Interviewer: The target is a bacterial catechol 2,3-dioxygenase: MNFHTAPQTFVQQVHLIVKDLDRSLSFYDDILGFSILNRKDNKVELTLDGTSTILTIEQPQNAQPKQPRTAGLYHFALLVPTRKELAKVLRHLLNIGYPLQGASDHLVSEALYLADPDGNGIEIYRDRDSGDWQWNNGQVVMTTEPLDAEGLLAESMGMVFEGLPPETIMGHLHLHVSHLEEAEAFYCKGLGFEVVQRLGNQALFISTGKYHHHLGLNIWNGKGAPAPASNAVGIDEFLVVYPTNEARKEAVIRLETLGFVSTQTETDFYLTDPSGTKMKLAVEYQ

The starting design is a 65-residue minibinder: SDEELLERLAEALDEYEREQIERIAREDGLTLEEKEKALDEIRKARGAGPFYEIRDGRLWVTAPQ

Co-folded model of the target and the binder:
Amino acid sequence: MNFHTAPQTFVQQVHLIVKDLDRSLSFYDDILGFSILNRKDNKVELTLDGTSTILTIEQPQNAQPKQPRTAGLYHFALLVPTRKELAKVLRHLLNIGYPLQGASDHLVSEALYLADPDGNGIEIYRDRDSGDWQWNNGQVVMTTEPLDAEGLLAESMGMVFEGLPPETIMGHLHLHVSHLEEAEAFYCKGLGFEVVQRLGNQALFISTGKYHHHLGLNIWNGKGAPAPASNAVGIDEFLVVYPTNEARKEAVIRLETLGFVSTQTETDFYLTDPSGTKMKLAVEYQ
Amino acid sequence: SDEELLERLAEALDEYEREQIERIAREDGLTLEEKEKALDEIRKARGAGPFYEIRDGRLWVTAPQ
Repeated sequence: MNFHTAPQTFVQQVHLIVKDLDRSLSFYDDILGFSILNRKDNKVELTLDGTSTILTIEQPQNAQPKQPRTAGLYHFALLVPTRKELAKVLRHLLNIGYPLQGASDHLVSEALYLADPDGNGIEIYRDRDSGDWQWNNGQVVMTTEPLDAEGLLAESMGMVFEGLPPETIMGHLHLHVSHLEEAEAFYCKGLGFEVVQRLGNQALFISTGKYHHHLGLNIWNGKGAPAPASNAVGIDEFLVVYPTNEARKEAVIRLETLGFVSTQTETDFYLTDPSGTKMKLAVEYQ
Repeated sequence: SDEELLERLAEALDEYEREQIERIAREDGLTLEEKEKALDEIRKARGAGPFYEIRDGRLWVTAPQ
């Protein structure tokens, strides 16, 4: 099943602030296999399929390092199409000695965790078949268990890593938020996501169409955490894609009813969540 | 070899875990309970034994043997 197309609403792109554009380009291109789709001044759009932007990276004037205890990016997650592709990533990163931060089995997925050179968090993962996911009282069962790294590496025996495959997409985004209840109202009642798992009063996992999560929201950088400076390393903006213009307009109306202000251009709507994280609402074209 | 790569993975995860435990231990903005919860999440992700303990209302980071 494809959870990143109509009729779902999903996250498609992330715009990152980096301290050193050339250093970041070396990482995303040489280590992960992204290509430059467009470049304007200090802003670069990155692609894996040659036509779709997955990431934009930008070095602002007077770029600042990542600010602790602020809202914003926890990690973005790149979904690879198969276990064999994830295995090739693991083998590659270990062969070149790139620092891994985690390797976990979440039941619904297997995941690797790392950071770009500026500390922007990255997950690279593959999904198990959605028919095998377990649901308990309307919530998806996701855990954190040690990865079967031996079994995973065996999948890539004799294979060569040539970059992330072109089918790789933005699978989900995990954000630090200031207040979980306000974030839930914004993302669920407003944008139209549904809660698919709660971790007590600390985190929410939300989606449309019963994906295991398009977004994760947490208060792990501090309840009440402020937004970072606009020139600090982290997330600048992310893209939410609606299946139709009607669905997007309904979401904007719900958000305005809840008291949130949108700005619009001829083609897009812009919003800021309760924690100061910016987003653009777009419509999928078919 | 794959055995060598698995050792590199274990070393990378151990190094990152130590860094996170030390960062949490030094964090002045967290209560002891908040620190304990954060460290429990790290332990769950690894499945490995902790290199920390709580004594006398303080968090201690211990080296693996």

Where do they meet?

Designer: The binder's first helix lies against target helices around Leu94 and Leu153 and a strand at Gln101, and reaches the loop residue Arg69. All the target residues we discuss are numbered above 65. Structures and outcomes alike are computed predictions, plausible but unconfirmed by measurement.

Interviewer: The first step is Leu6 to Phe, where leucine rests against the target's Ala149, Glu150 and Leu153. What happens?

Designer: It is predicted to destabilize the complex severely. No reliable pose emerges, perhaps because the ring is too bulky.

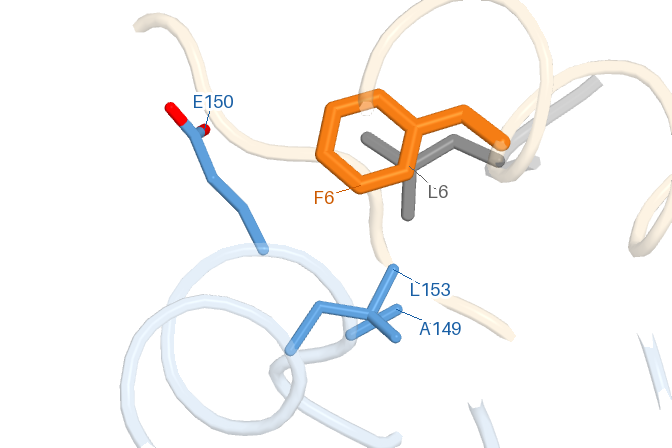
Leu6 to Phe, with the old side chain gray, the new one orange, and the target's Ala149, Glu150 and Leu153 blue. Only one of the repeated predictions is pictured each time, with dashes for its possible hydrogen bonds; some don't hold up in repeat predictions, and the text doesn't count them.

Interviewer: And Glu17 to Arg, at a first-helix position without lasting target contact?

Designer: That is predicted to be beneficial, and becomes the best design so far. Arg17 finds no partner either, but the binder shifts, bringing its Trp60 against the target's Glu145 and its Val61 against Gly102. The effect seems indirect.

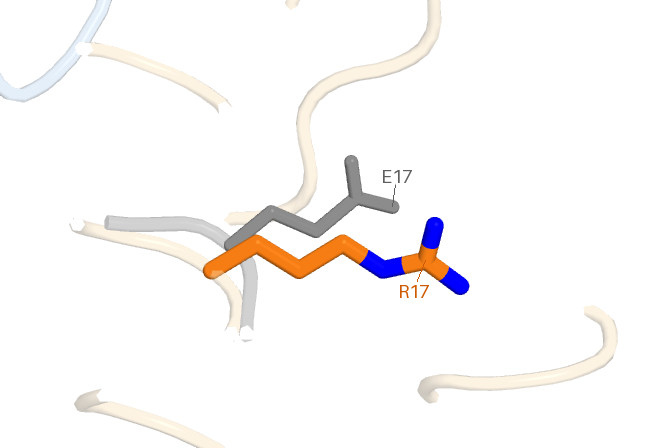
Glu17 to Arg, with no target residue close enough to draw.

Interviewer: Building on that, what about Tyr16 to Leu with Trp60 to Tyr? Tyr16 touches the target's Gln101, while Trp60, on the binder's second strand, meets Glu145 and Pro146.

Designer: The pair is predicted to be deleterious. Leu16 still touches Gln101, but the binder moves, Tyr60 meets the target's Trp220, and the binder's Leu13 leaves Leu100 and Gln101. The helix may sit less well, though neither replacement can be blamed alone.

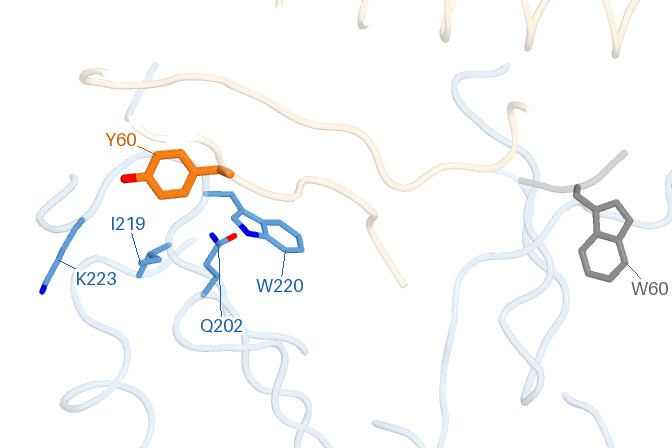
Trp60 to Tyr near the target's Gln202 and Trp220, with the old binder overlaid on the new pose.

Interviewer: Next come Leu9 to Trp and Pro64 to Val. Leu9 contacts the target's Leu94, and Pro64, in the binder's tail, contacts Tyr74 and Trp220.

Designer: Together they are predicted to destabilize the complex. Trp9 reaches across a hydrophobic patch including Leu90, Leu94 and Leu100, but Val64 only grazes Gln101, and the binder's Leu5 and Leu13 lose contacts. The large ring may displace its neighbours.

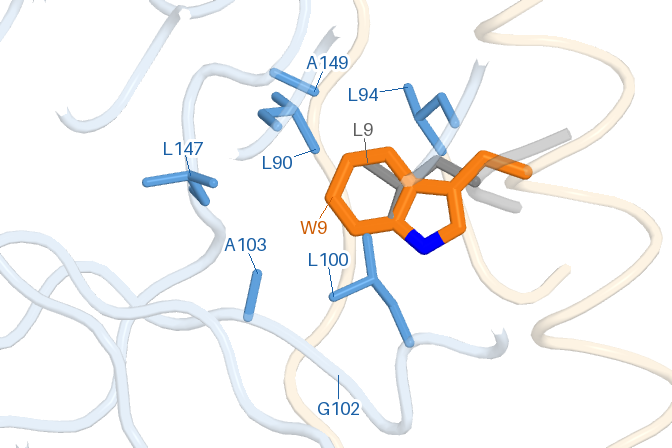
Leu9 to Trp among the target's Leu90, Leu94, Leu100, Ala103 and Ala149.

Interviewer: What about Leu9 to Ile alone, at that same Leu94 contact?

Designer: The prediction is strongly deleterious, with no dependable placement of the binder. Isoleucine is hydrophobic too but branches nearer the backbone, so shape probably matters here.

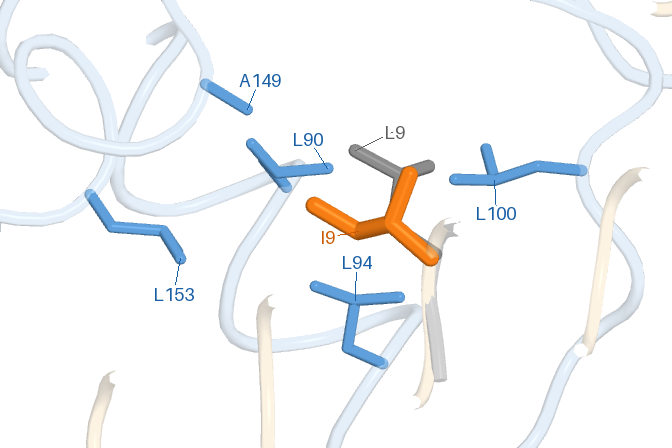
Leu9 to Ile beside the target's Leu90, Leu94 and Leu100.

Interviewer: Take Trp60 to Gln with Pro64 to Gln. The former touches the target's Glu145 and Pro146, the latter Tyr74 and Trp220.

Designer: This step is predicted to be neutral and is not kept. In a shifted pose, Gln60 brushes Gln202 and Gln64 lies against Tyr113, suggesting neither original side chain is essential.

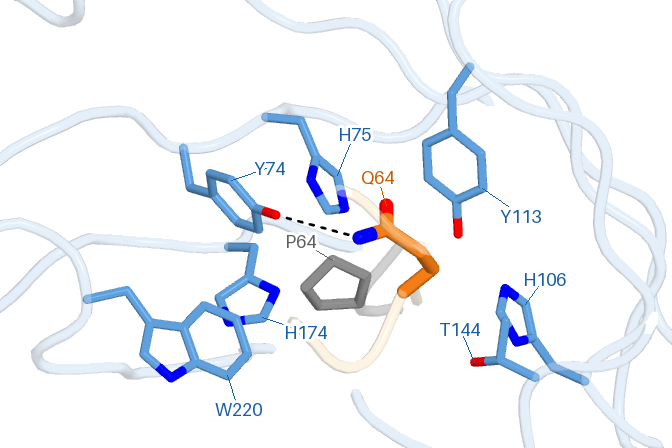
Pro64 to Gln near the target's Tyr74, Tyr113 and Trp220.

Interviewer: And Tyr16 to Phe with Gln65 to Phe? Tyr16 sits on the target's Gln101. Gln65 nestles among His106, Met142, Phe205 and His213, its backbone hydrogen-bonding to His75, His172 and His213.

Designer: Predicted stability hardly changes, so neither is carried forward. Phe16 keeps Gln101, and Phe65 occupies much the same pocket, its backbone now bonding to Tyr113 and His174. Gains and losses from a shift in pose may cancel.

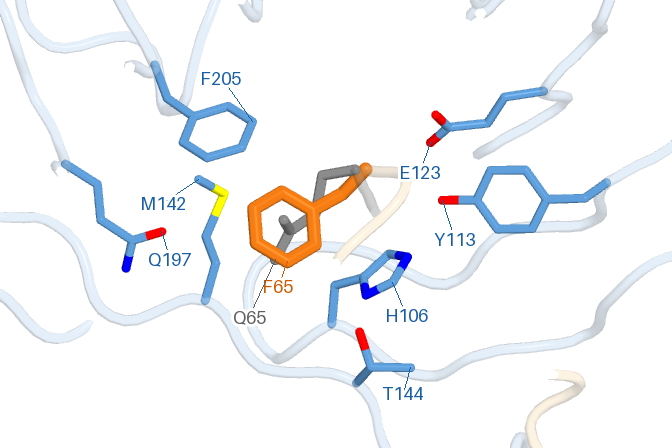
Gln65 to Phe among the target's His106, Tyr113, Met142 and Phe205.

Interviewer: How do Glu27 to Arg and Ala63 to Gly fare? Glu27, on the first helix, forms a salt bridge with the target's Arg69, and Ala63, in the tail, touches Tyr113.

Designer: They are predicted to destabilize the complex. Arg27 puts a positive charge beside Arg69, while Gly63 hydrogen-bonds to Ala103 and Ser104 but gives up Tyr113. Repulsion, the missing methyl group or both could be responsible.

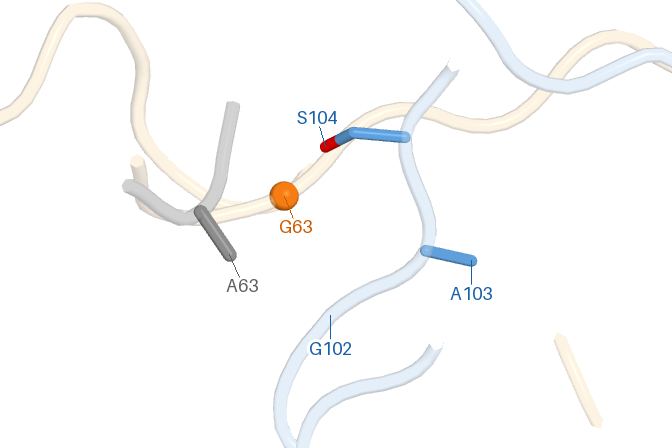
Ala63 to Gly beside the target's Gly102, Ala103 and Ser104, with the old binder overlaid on the new pose.

Interviewer: Now Leu5 to Trp with Val61 to Phe. Leu5 lies against the target's Arg91, Leu94, Asn95 and Leu153, and Val61 against the strand from Gly102 to Ser104.

Designer: A large destabilization is predicted, and no trustworthy pose results. One or both sites probably lack room for an aromatic ring.

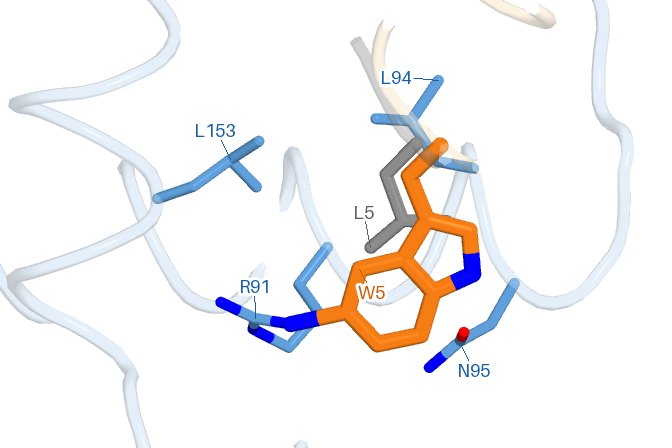
Leu5 to Trp near the target's Arg91, Leu94, Asn95 and Leu153.

Interviewer: What does Trp60 to Leu do, where the ring covers the target's Glu145 and Pro146?

Designer: It is predicted to be neutral, so tryptophan stays. Leu60 holds no contact, but the binder shifts and its Arg46 meets Pro146, possibly compensating.

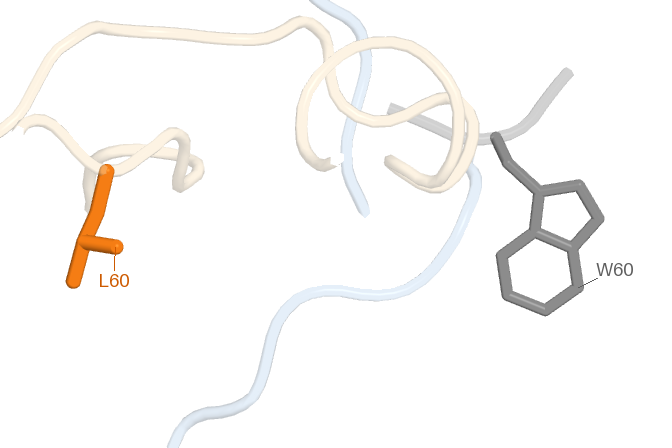
Trp60 to Leu, with the old binder overlaid on the new pose and no target residue near enough to draw.

Interviewer: And Trp60 to Met, starting from those same contacts?

Designer: Again the prediction is neutral, and the replacement is dropped. Met60 has no persistent partner, which suggests the ring's packing contributes little.

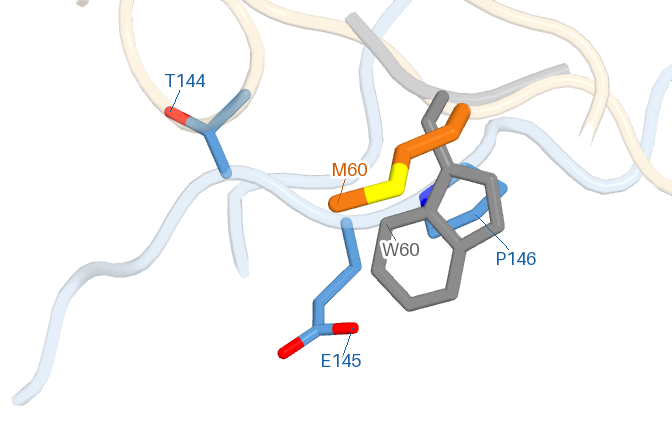
Trp60 to Met near the target's Thr144, Glu145 and Pro146.

Interviewer: Then Arg23 to Glu with Lys35 to Ala, on the first and second helices? Neither old residue holds a target contact.

Designer: They are predicted to stabilize the complex greatly, and join Arg17 in the best design so far. Neither new residue engages the target. Elsewhere, the binder's Asp28 gains a salt bridge with Arg69, its Arg46 meets Trp220 and its Asp2 meets Leu153, while its Leu5 and Leu13 lose some packing. Less positive charge might ease the approach to Arg69, but the contacts don't establish a cause or separate the two replacements.

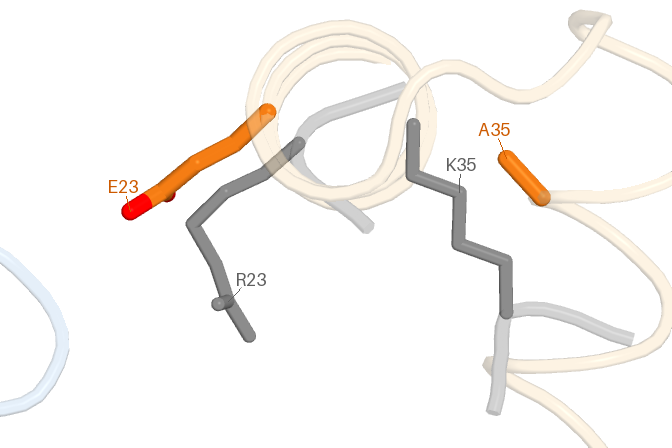
Arg23 to Glu and Lys35 to Ala, with no target residue close enough to draw.

Interviewer: From there, what about Arg8 to Gln with Asp28 to Ala? Arg8 hydrogen-bonds to the target's backbone at Leu94 and Asn95, and Asp28 has that Arg69 bridge.

Designer: This pair is predicted to be deleterious. Gln8 merely skims Leu94 and Ala28 has no partner, so the first helix probably loses a polar anchor toward each end.

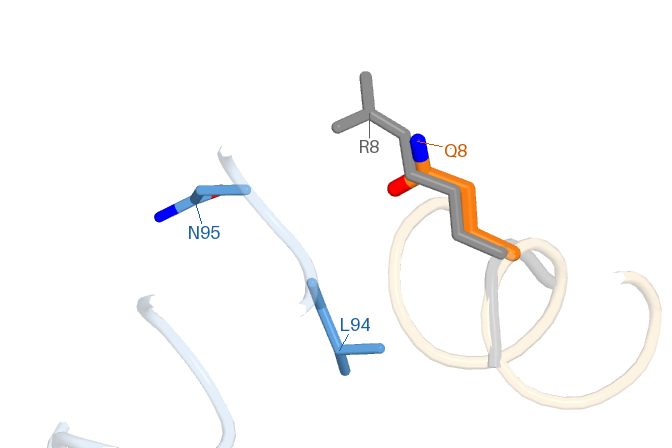
Arg8 to Gln beside the target's Leu94 and Asn95.

Interviewer: And Thr62 to Asn? This tail residue pairs backbones with the target's Ala103 and touches Pro146.

Designer: It is predicted to be neutral and is not retained. Asn62 keeps both contacts and adds hydrogen bonds to Ser104 and the Thr144 backbone, which may only repay the cost of shedding water.

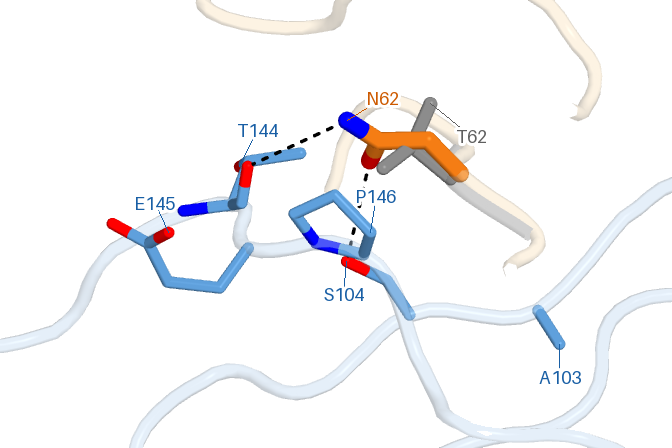
Thr62 to Asn among the target's Ala103, Ser104, Thr144 and Pro146.

Interviewer: How about Leu59 to His, on the second strand? Leucine rests on the target's Ala149 and shares a backbone hydrogen bond with it.

Designer: That is predicted to destabilize the complex. His59 preserves the backbone bond, but its side chain trades Ala149 for packing and hydrogen bonding with Glu150. The nonpolar contact is apparently worth more.

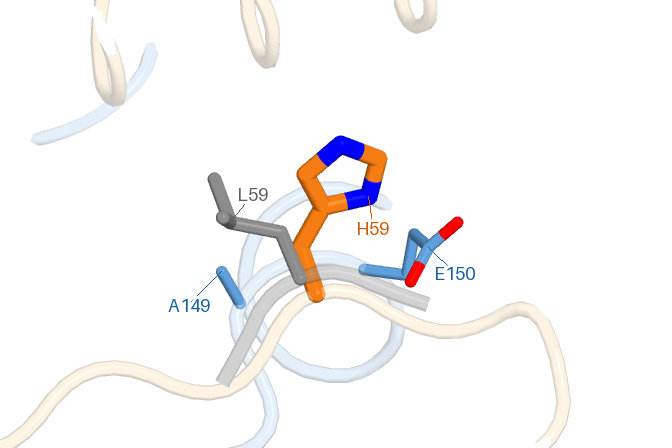
Leu59 to His beside the target's Ala149 and Glu150.

Interviewer: And Asp2 to Ile, where aspartate forms a salt bridge with the target's Arg91 and touches Leu153?

Designer: Little change in stability is predicted, so aspartate stays. Ile2 rests on Ala154 and the binder's Leu5 regains Arg91, perhaps offsetting the lost bridge.

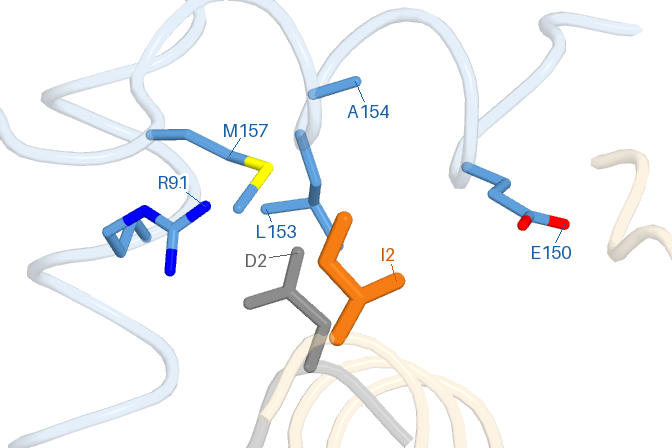
Asp2 to Ile near the target's Arg91, Leu153 and Ala154.

Interviewer: Which design is best overall?

Designer: The one carrying Glu17 to Arg, Arg23 to Glu and Lys35 to Ala, predicted to form a far more stable complex than the start, with a confidently modelled interface: SDEELLERLAEALDEYRREQIEEIAREDGLTLEEAEKALDEIRKARGAGPFYEIRDGRLWVTAPQ

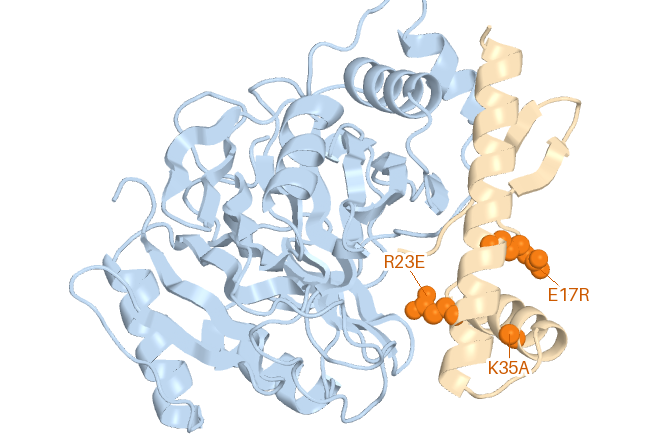
The final complex, with the target pale blue, the binder pale orange and the changed side chains as orange spheres.

Interviewer: So what does this target want from a binder?

Designer: The predictions favor leucines at binder positions 5, 6 and 9, against the target's patch around Leu94 and Leu153. They also favor Arg8 reaching the target's backbone, and acidic residues at 27 and 28 near Arg69, though that evidence comes from paired replacements.

The binder's residues 59 to 63 supply backbone hydrogen bonds to the target's Ala149, Leu147 and Ala103, with nonpolar Leu59, Val61 and Ala63 the preferred side chains among those tried. Positions 2, 60, 62 and 65 look more tolerant, and charge changes outside the interface can help.

The predictions argue against aromatic bulk in the leucine patch, isoleucine at 9, positive charge facing Arg69, and trading Leu59's packing for extra hydrogen bonds.